The target is an acyl-CoA N-acyltransferase from leotiomyceta.

Target sequence: MPLGPFATQAEFVEQFLQKTSGQNPEWLTLVVIDKTRSPSSADEEGELAGMMTFMNTSARHLSTEIGCIVVLPEYHRTHVTTNAVGLMLQCALSDPADGGMGLRRVQWTASSMNQASIRVAERMGFRREGVLRWHYVFRGGLQAGKVGTGRVLPQGSPEDDLGRDTVVLGLCWDDWQNGAKEVVQKAMSRTK

Starting minibinder sequence: MTEEQKEFYELFKKFAEEKGLSKIKIISVPLSHIGYELSEKSKKEVDELIEKAGANLLDDDDI

Predicted complex (target, then binder):
Amino acid sequence: MPLGPFATQAEFVEQFLQKTSGQNPEWLTLVVIDKTRSPSSADEEGELAGMMTFMNTSARHLSTEIGCIVVLPEYHRTHVTTNAVGLMLQCALSDPADGGMGLRRVQWTASSMNQASIRVAERMGFRREGVLRWHYVFRGGLQAGKVGTGRVLPQGSPEDDLGRDTVVLGLCWDDWQNGAKEVVQKAMSRTK
Amino acid sequence: MTEEQKEFYELFKKFAEEKGLSKIKIISVPLSHIGYELSEKSKKEVDELIEKAGANLLDDDDI
Repeated sequence: MPLGPFATQAEFVEQFLQKTSGQNPEWLTLVVIDKTRSPSSADEEGELAGMMTFMNTSARHLSTEIGCIVVLPEYHRTHVTTNAVGLMLQCALSDPADGGMGLRRVQWTASSMNQASIRVAERMGFRREGVLRWHYVFRGGLQAGKVGTGRVLPQGSPEDDLGRDTVVLGLCWDDWQNGAKEVVQKAMSRTK
Repeated sequence: MTEEQKEFYELFKKFAEEKGLSKIKIISVPLSHIGYELSEKSKKEVDELIEKAGANLLDDDDI
């Protein structure tokens, strides 16, 4: 789901944290703190590394989505993403007897132009299931620095209203039991 | 947070604690609740994340 851009910190807090996520019982936004970089005795909290969200979590359908992911640039291609996503997958797909949620499906969606996000999902054992063509409009997307599909827009459309195609990936309970759990555990062993 | 979200977070937090993660720590938002449990440095780092997210990084295109 395309959110933002947000012009100010107050707008982000009000529109995303408080309204989109904070008022939605199916959503849970989490902050990720890195603990591997020389925490001082004065700061045992570690360093902020990013945020991630459980989205559209359904007890009725036993599914969730991992999305709304921001990893700070200094933590790109580090242990942070694999460990945070891995933990969320372990919680989602583990049996309730082991303290997990016992879900059947975890979804991941990304712009078709976001190859980094798609590669992370595939590395974590997600499988591509399809592409939703013309799924969203990035209104004023060029001015906001969005990357559209580059396909020809409908006649009469503002050139700045870019199209987004969305890649849908899934990781299901049977994938988890048939190899993906071990893929995730191996990815989470990364220390840097 | 709604009451359902608090229960969701407590389930996740308990799961994460039992895993004994040494490399990361995961905490919930909204950040006002986090502020009671964070050092002044960590509060500053959370404010920095919010400012970076306000620079248009929330549509899953920043990994």

All structures and binding effects described here were computed, and none was measured.

## Mutant 1: F8M

The binder mutation F8M left predicted affinity about the same. In the binder's first helix, F8 had rested against target L28, F54, T57 and M101. Methionine, also hydrophobic but more flexible, kept these contacts except F54, so the ring appeared dispensable. The starting design was retained.

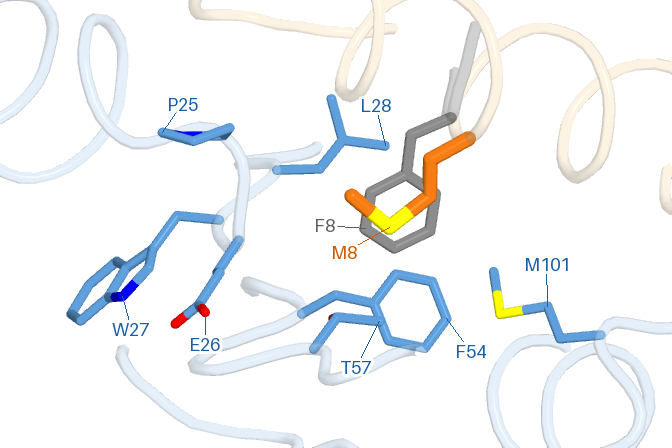
F8M near target L28, F54, T57 and M101, with the old side chain gray, the new one orange and target residues blue. In every panel, a dashed line is a polar contact in that particular model; some don't hold up in repeat predictions, and the text doesn't count them.

## Mutant 2: F8M, E45R, D62Y

Combining F8M, E45R and D62Y brought a predicted gain. In the binder's second helix, E45 had sat near the like-charged target E47, whereas arginine formed a salt bridge with target E74. In the binder's tail, Y62 kept the backbone hydrogen bond to target V71, added one to I69, and lay against V70, P73 and H76.

Since F8M alone had been neutral, better charge matching, the tyrosine's packing or both probably helped, though their shares could not be separated. This became the best design so far.

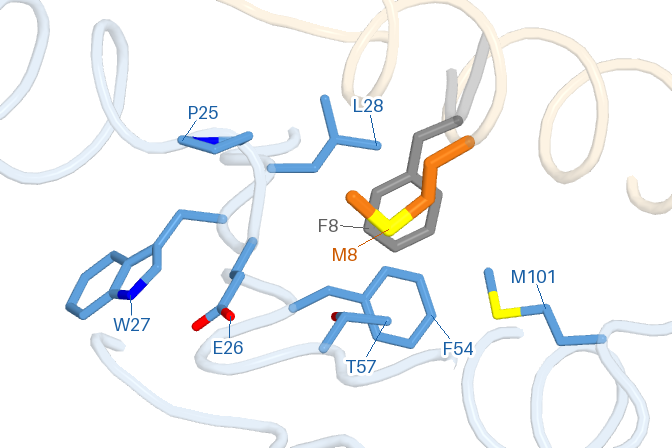
F8M in mutant 2, with target L28, F54, T57 and M101.

## Mutant 3: I27A

Predicted affinity was essentially unchanged by I27A. This binder strand residue paired with target V31 through a backbone hydrogen bond, which alanine also made. The larger side chain seemed to add little, and the mutation was not kept.

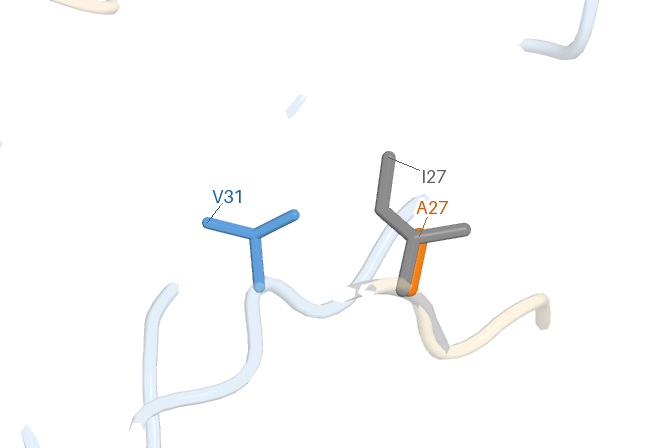
I27A beside target V31.

## Mutant 4: F12T, I24V, I27Q

Together, F12T, I24V and I27Q caused a large predicted loss, and the complex could not be modelled reliably. Binder F12 had occupied a hydrophobic patch of target L30, F54, L87, M88 and C91, while binder I24 had touched target V32, V80, N83 and A84. Small, polar threonine would plausibly fill the first site poorly, and valine would shorten the reach into the second. No single mutation could be blamed, and all were dropped.

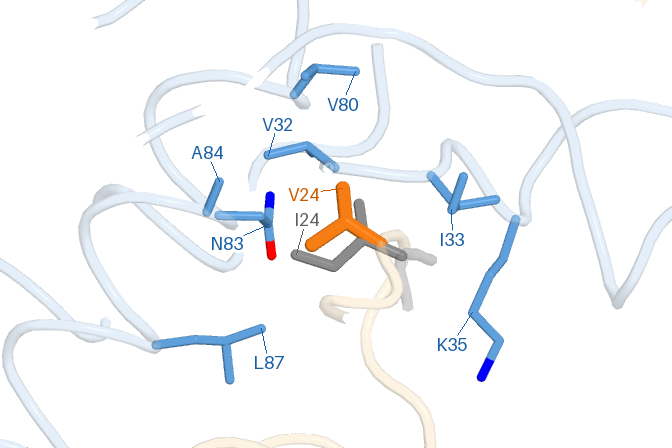
I24V among target V32, V80, N83, A84 and L87.

## Mutant 5: L21N

L21N made no clear difference to predicted affinity. In the loop before the binder's strand, leucine had contacted target L87 and M188. Asparagine lost M188 but hydrogen-bonded to target N83 and, through its backbone, K35. Polar contacts may have offset the lost hydrophobic one. Leucine stayed.

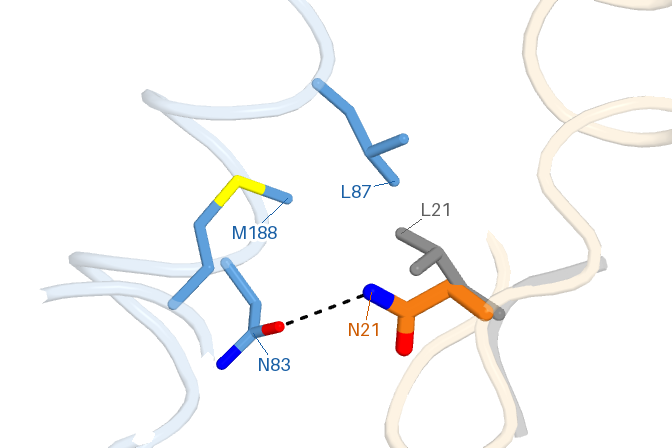
L21N with target N83, L87 and M188.

## Mutant 6: A55V

With A55V, predicted affinity held level. At the end of the binder's second helix, the alanine backbone had hydrogen-bonded to target K146, while valine found no lasting partner. That bond apparently mattered little, and valine was not adopted.

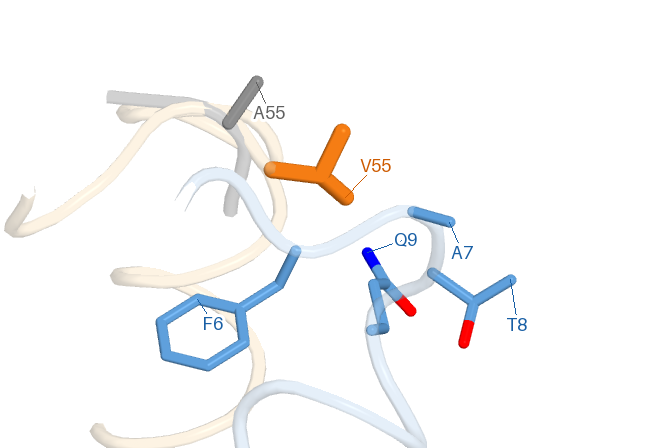
A55V near target F6, A7, T8 and Q9, with the old binder overlaid on the new pose.

## Mutant 7: K19Y

Predicted affinity was far lower with K19Y. Late in the binder's first helix, lysine had leaned on target L87, a contact its long carbon chain can make while leaving the charged tip in water. The mutant gave no dependable model of the complex, so the cause remained uncertain. It was discarded.

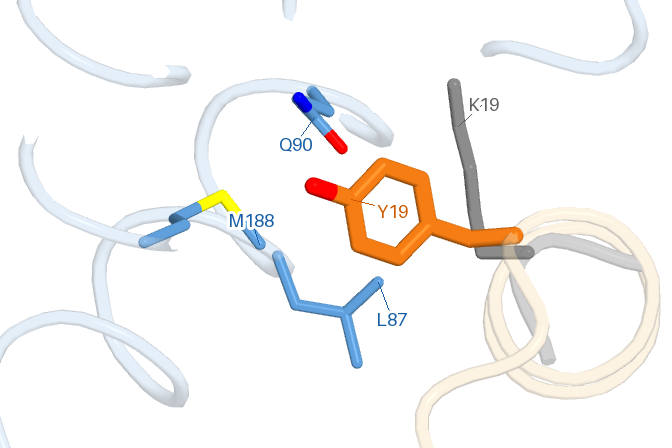
K19Y next to target L87, Q90 and M188.

## Mutant 8: A16W, I34K, D59Y

The combination of A16W, I34K and D59Y produced a predicted loss. Binder A16 had fitted against target L87, which the much larger tryptophan only grazed, and binder F15 lost its L87 contact too. Binder loop position 34 had little target contact as either residue. In the tail, Y59 gave up aspartate's salt bridge to target K146 and backbone hydrogen bond to N114. Crowding in the helix or a loosened tail could each have contributed. None of the mutations was kept.

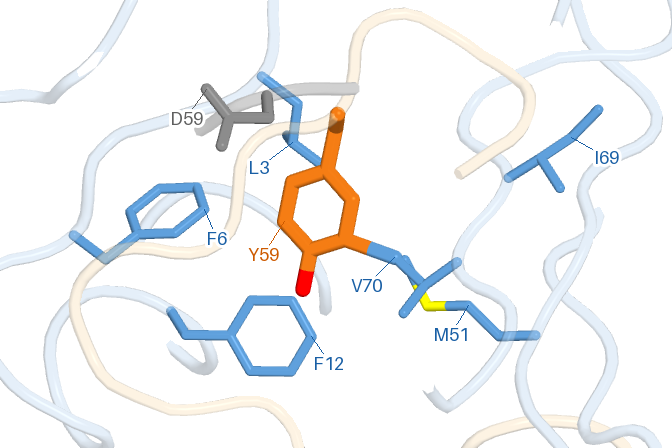
D59Y near target L3, F6, F12 and M51, with the old binder overlaid on the new pose.

## Mutant 9: K19L

K19L led to a large predicted loss, with no trustworthy placement of the binder. Leucine might have seemed a natural partner for target L87, so the old contact did not explain the result. As tyrosine had fared similarly, lysine's charge or flexibility may have mattered, and it was retained.

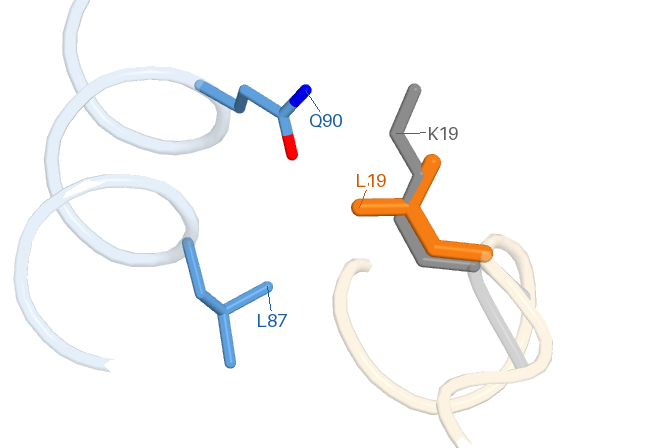
K19L beside target L87 and Q90.

## Mutant 10: S42N

Predicted affinity was higher with S42N. In the binder's second helix, serine had hydrogen-bonded to target D43. Asparagine instead bonded to target E45 and the backbone of G46 and L48, and also touched E47. Its longer amide side chain, able to donate and accept hydrogen bonds, probably matched this target loop better. The mutant became the best design so far.

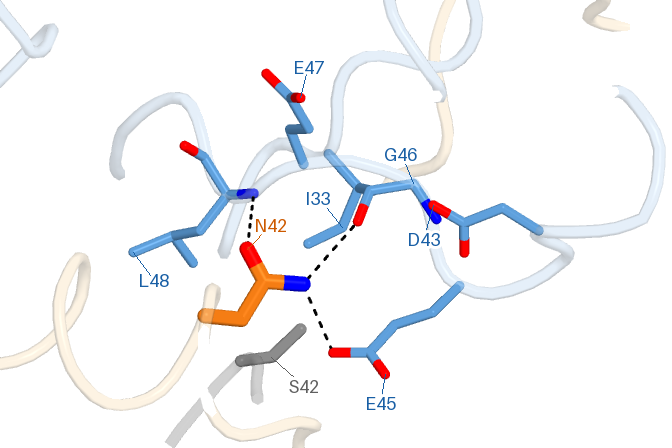
S42N with target D43, E45, G46, E47 and L48.

## Mutant 11: D59W

D59W yielded neither a predicted gain nor a loss. In the binder's tail, tryptophan gave up the salt bridge to target K146 but still touched K146 and F138, reached G141, and kept the backbone hydrogen bond to R164. Added surface may have compensated for the missing charge. Aspartate stayed.

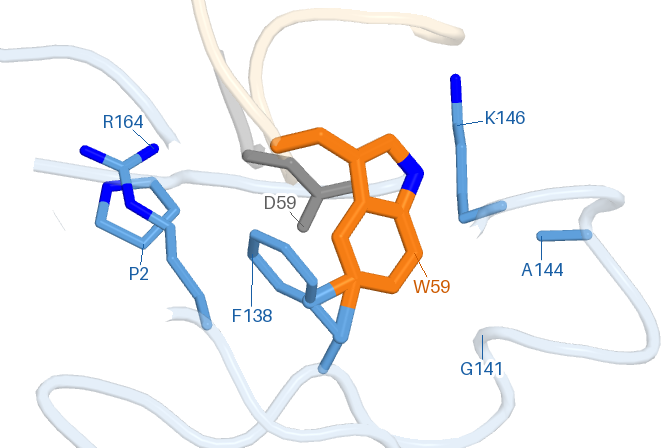
D59W with target F138, G141, K146 and R164.

## Mutant 12: T2L

Predicted affinity hardly moved with T2L. Near the binder's N-terminus, threonine had touched target P25, and leucine extended this to Q23 and N24. Extra contact with this largely polar loop seemed to be worth little, and the mutation was set aside.

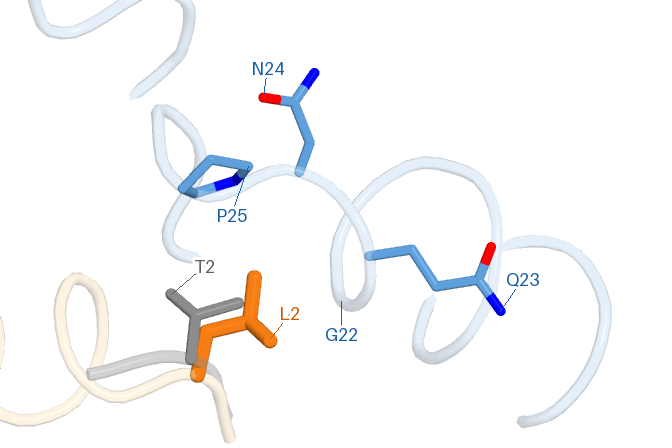
T2L along target G22, Q23, N24 and P25.

## Mutant 13: M8W

M8W also left predicted affinity where it was. Tryptophan kept methionine's contacts with target L28, T57 and M101 and added E26, W27 and F54, while binder T2 and E4 lost touch with target P25. With phenylalanine, methionine and tryptophan all performing alike, the site appeared permissive toward large hydrophobic residues. Methionine remained.

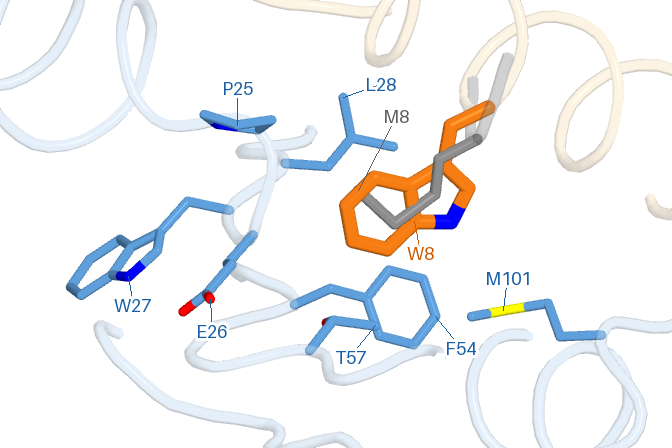
M8W among target E26, W27, L28, F54, T57 and M101.

## Mutant 14: M1I

No appreciable change in predicted affinity followed M1I. The binder's first residue had only brushed target G22 and L28, and as isoleucine it made a backbone hydrogen bond to G22. A bond at a presumably mobile chain end may contribute little. The mutation was not kept.

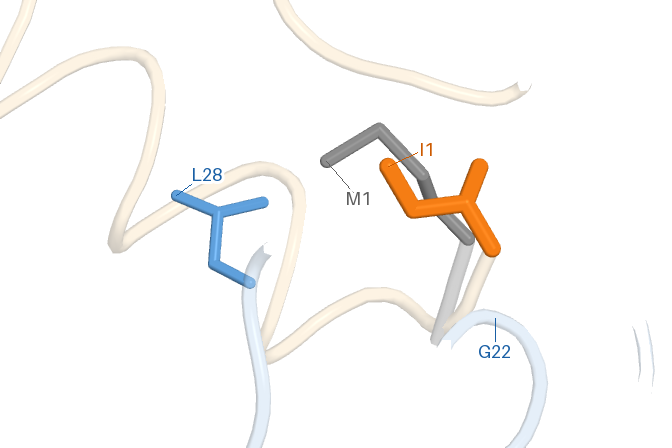
M1I near target G22 and L28.

## Mutant 15: D59E

D59E was neutral for predicted affinity. Glutamate preserved the contact with target F138 and the backbone bond to R164 but, despite its charge, lost the salt bridge to K146. As with D59W, that bridge seemed expendable. The best design so far kept aspartate.

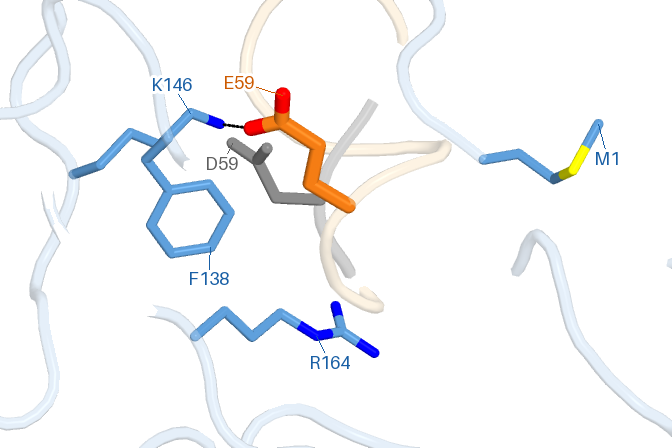
D59E with target F138, K146 and R164.

## Mutant 16: N42Q

N42Q lowered predicted affinity. Glutamine carries the same amide one carbon farther out, yet it held none of asparagine's hydrogen bonds to target E45, G46 and L48. Binder S39 also lost its bonds to target E45, and binder K41 its salt bridge to target D43. With serine and glutamine both behind asparagine, the site seemed to need an amide at just the right distance. Asparagine was retained.

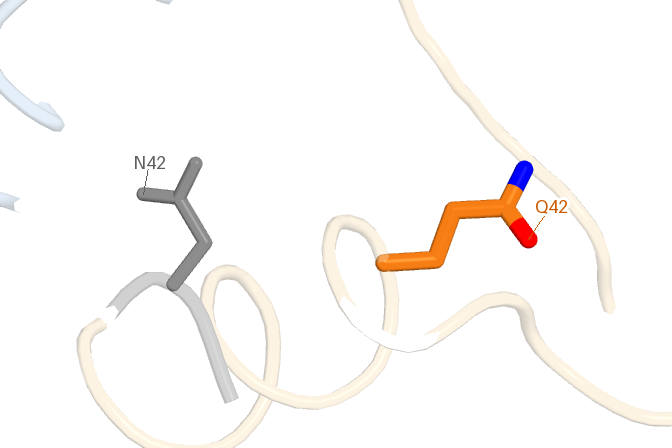
N42Q with the old binder overlaid on the new pose, and no target residue close enough to be drawn.

## Mutant 17: L57W

L57W delivered a predicted gain. In the binder's tail, leucine had nestled against target F16, M51, C68 and V70. Tryptophan took up a different site, among target G4, P5, F138, G141, A144 and K146, where its broad ring could cover proline, aromatic and small residues. Binder A53 gained contact with target M51, and binder G54 formed a backbone hydrogen bond with target F6. The benefit may therefore have come from the rearranged tail as well as the ring. The mutation was kept.

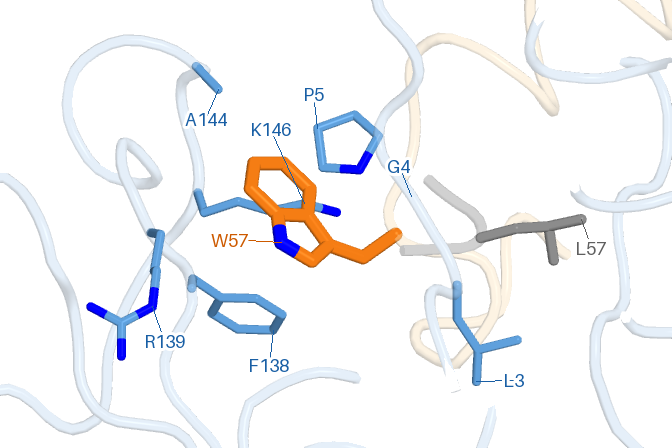
L57W with target G4, P5, F138, A144 and K146.

## What the target wants

Mutant 17 was the best design overall, carrying F8M, S42N, E45R, L57W and D62Y. Its predicted affinity was far higher than the starting design's, and its interface was modelled with confidence.

Final sequence: MTEEQKEMYELFKKFAEEKGLSKIKIISVPLSHIGYELSEKNKKRVDELIEKAGANWLDDDYI

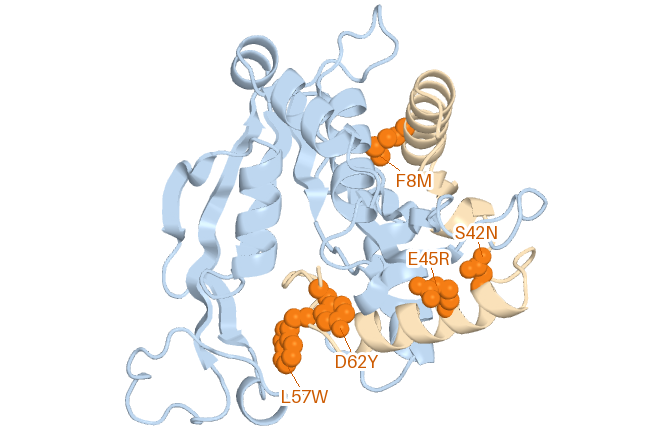
The final complex, with the target pale blue, the binder pale orange and side chains that differ from the start as orange spheres.

The predictions favored a first helix with hydrophobic F12 and F15 against the target surface around L87 and C91, followed by a strand whose backbone paired with target V31, I33 and K35 while binder I24 and I26 supplied nonpolar packing. These roles rested mainly on modelled contacts. In the binder's second helix, they favored asparagine at 42 for the target's E45 to L48 loop. In the tail, they favored tryptophan at 57, near target P5 and F138. Arginine at binder position 45, facing acidic target residues, and tyrosine at 62, near target P73 and H76, were supported only jointly.

Binder positions 1, 2, 8, 21, 27, 55 and 59 tolerated the single mutations tried, and added contacts there brought no predicted gain. The predictions argued against replacing binder K19 with leucine or tyrosine and against lengthening N42 to glutamine. Less certainly, because these mutations came in groups, they also discouraged shrinking binder F12 or I24 and putting a bulky residue at 16.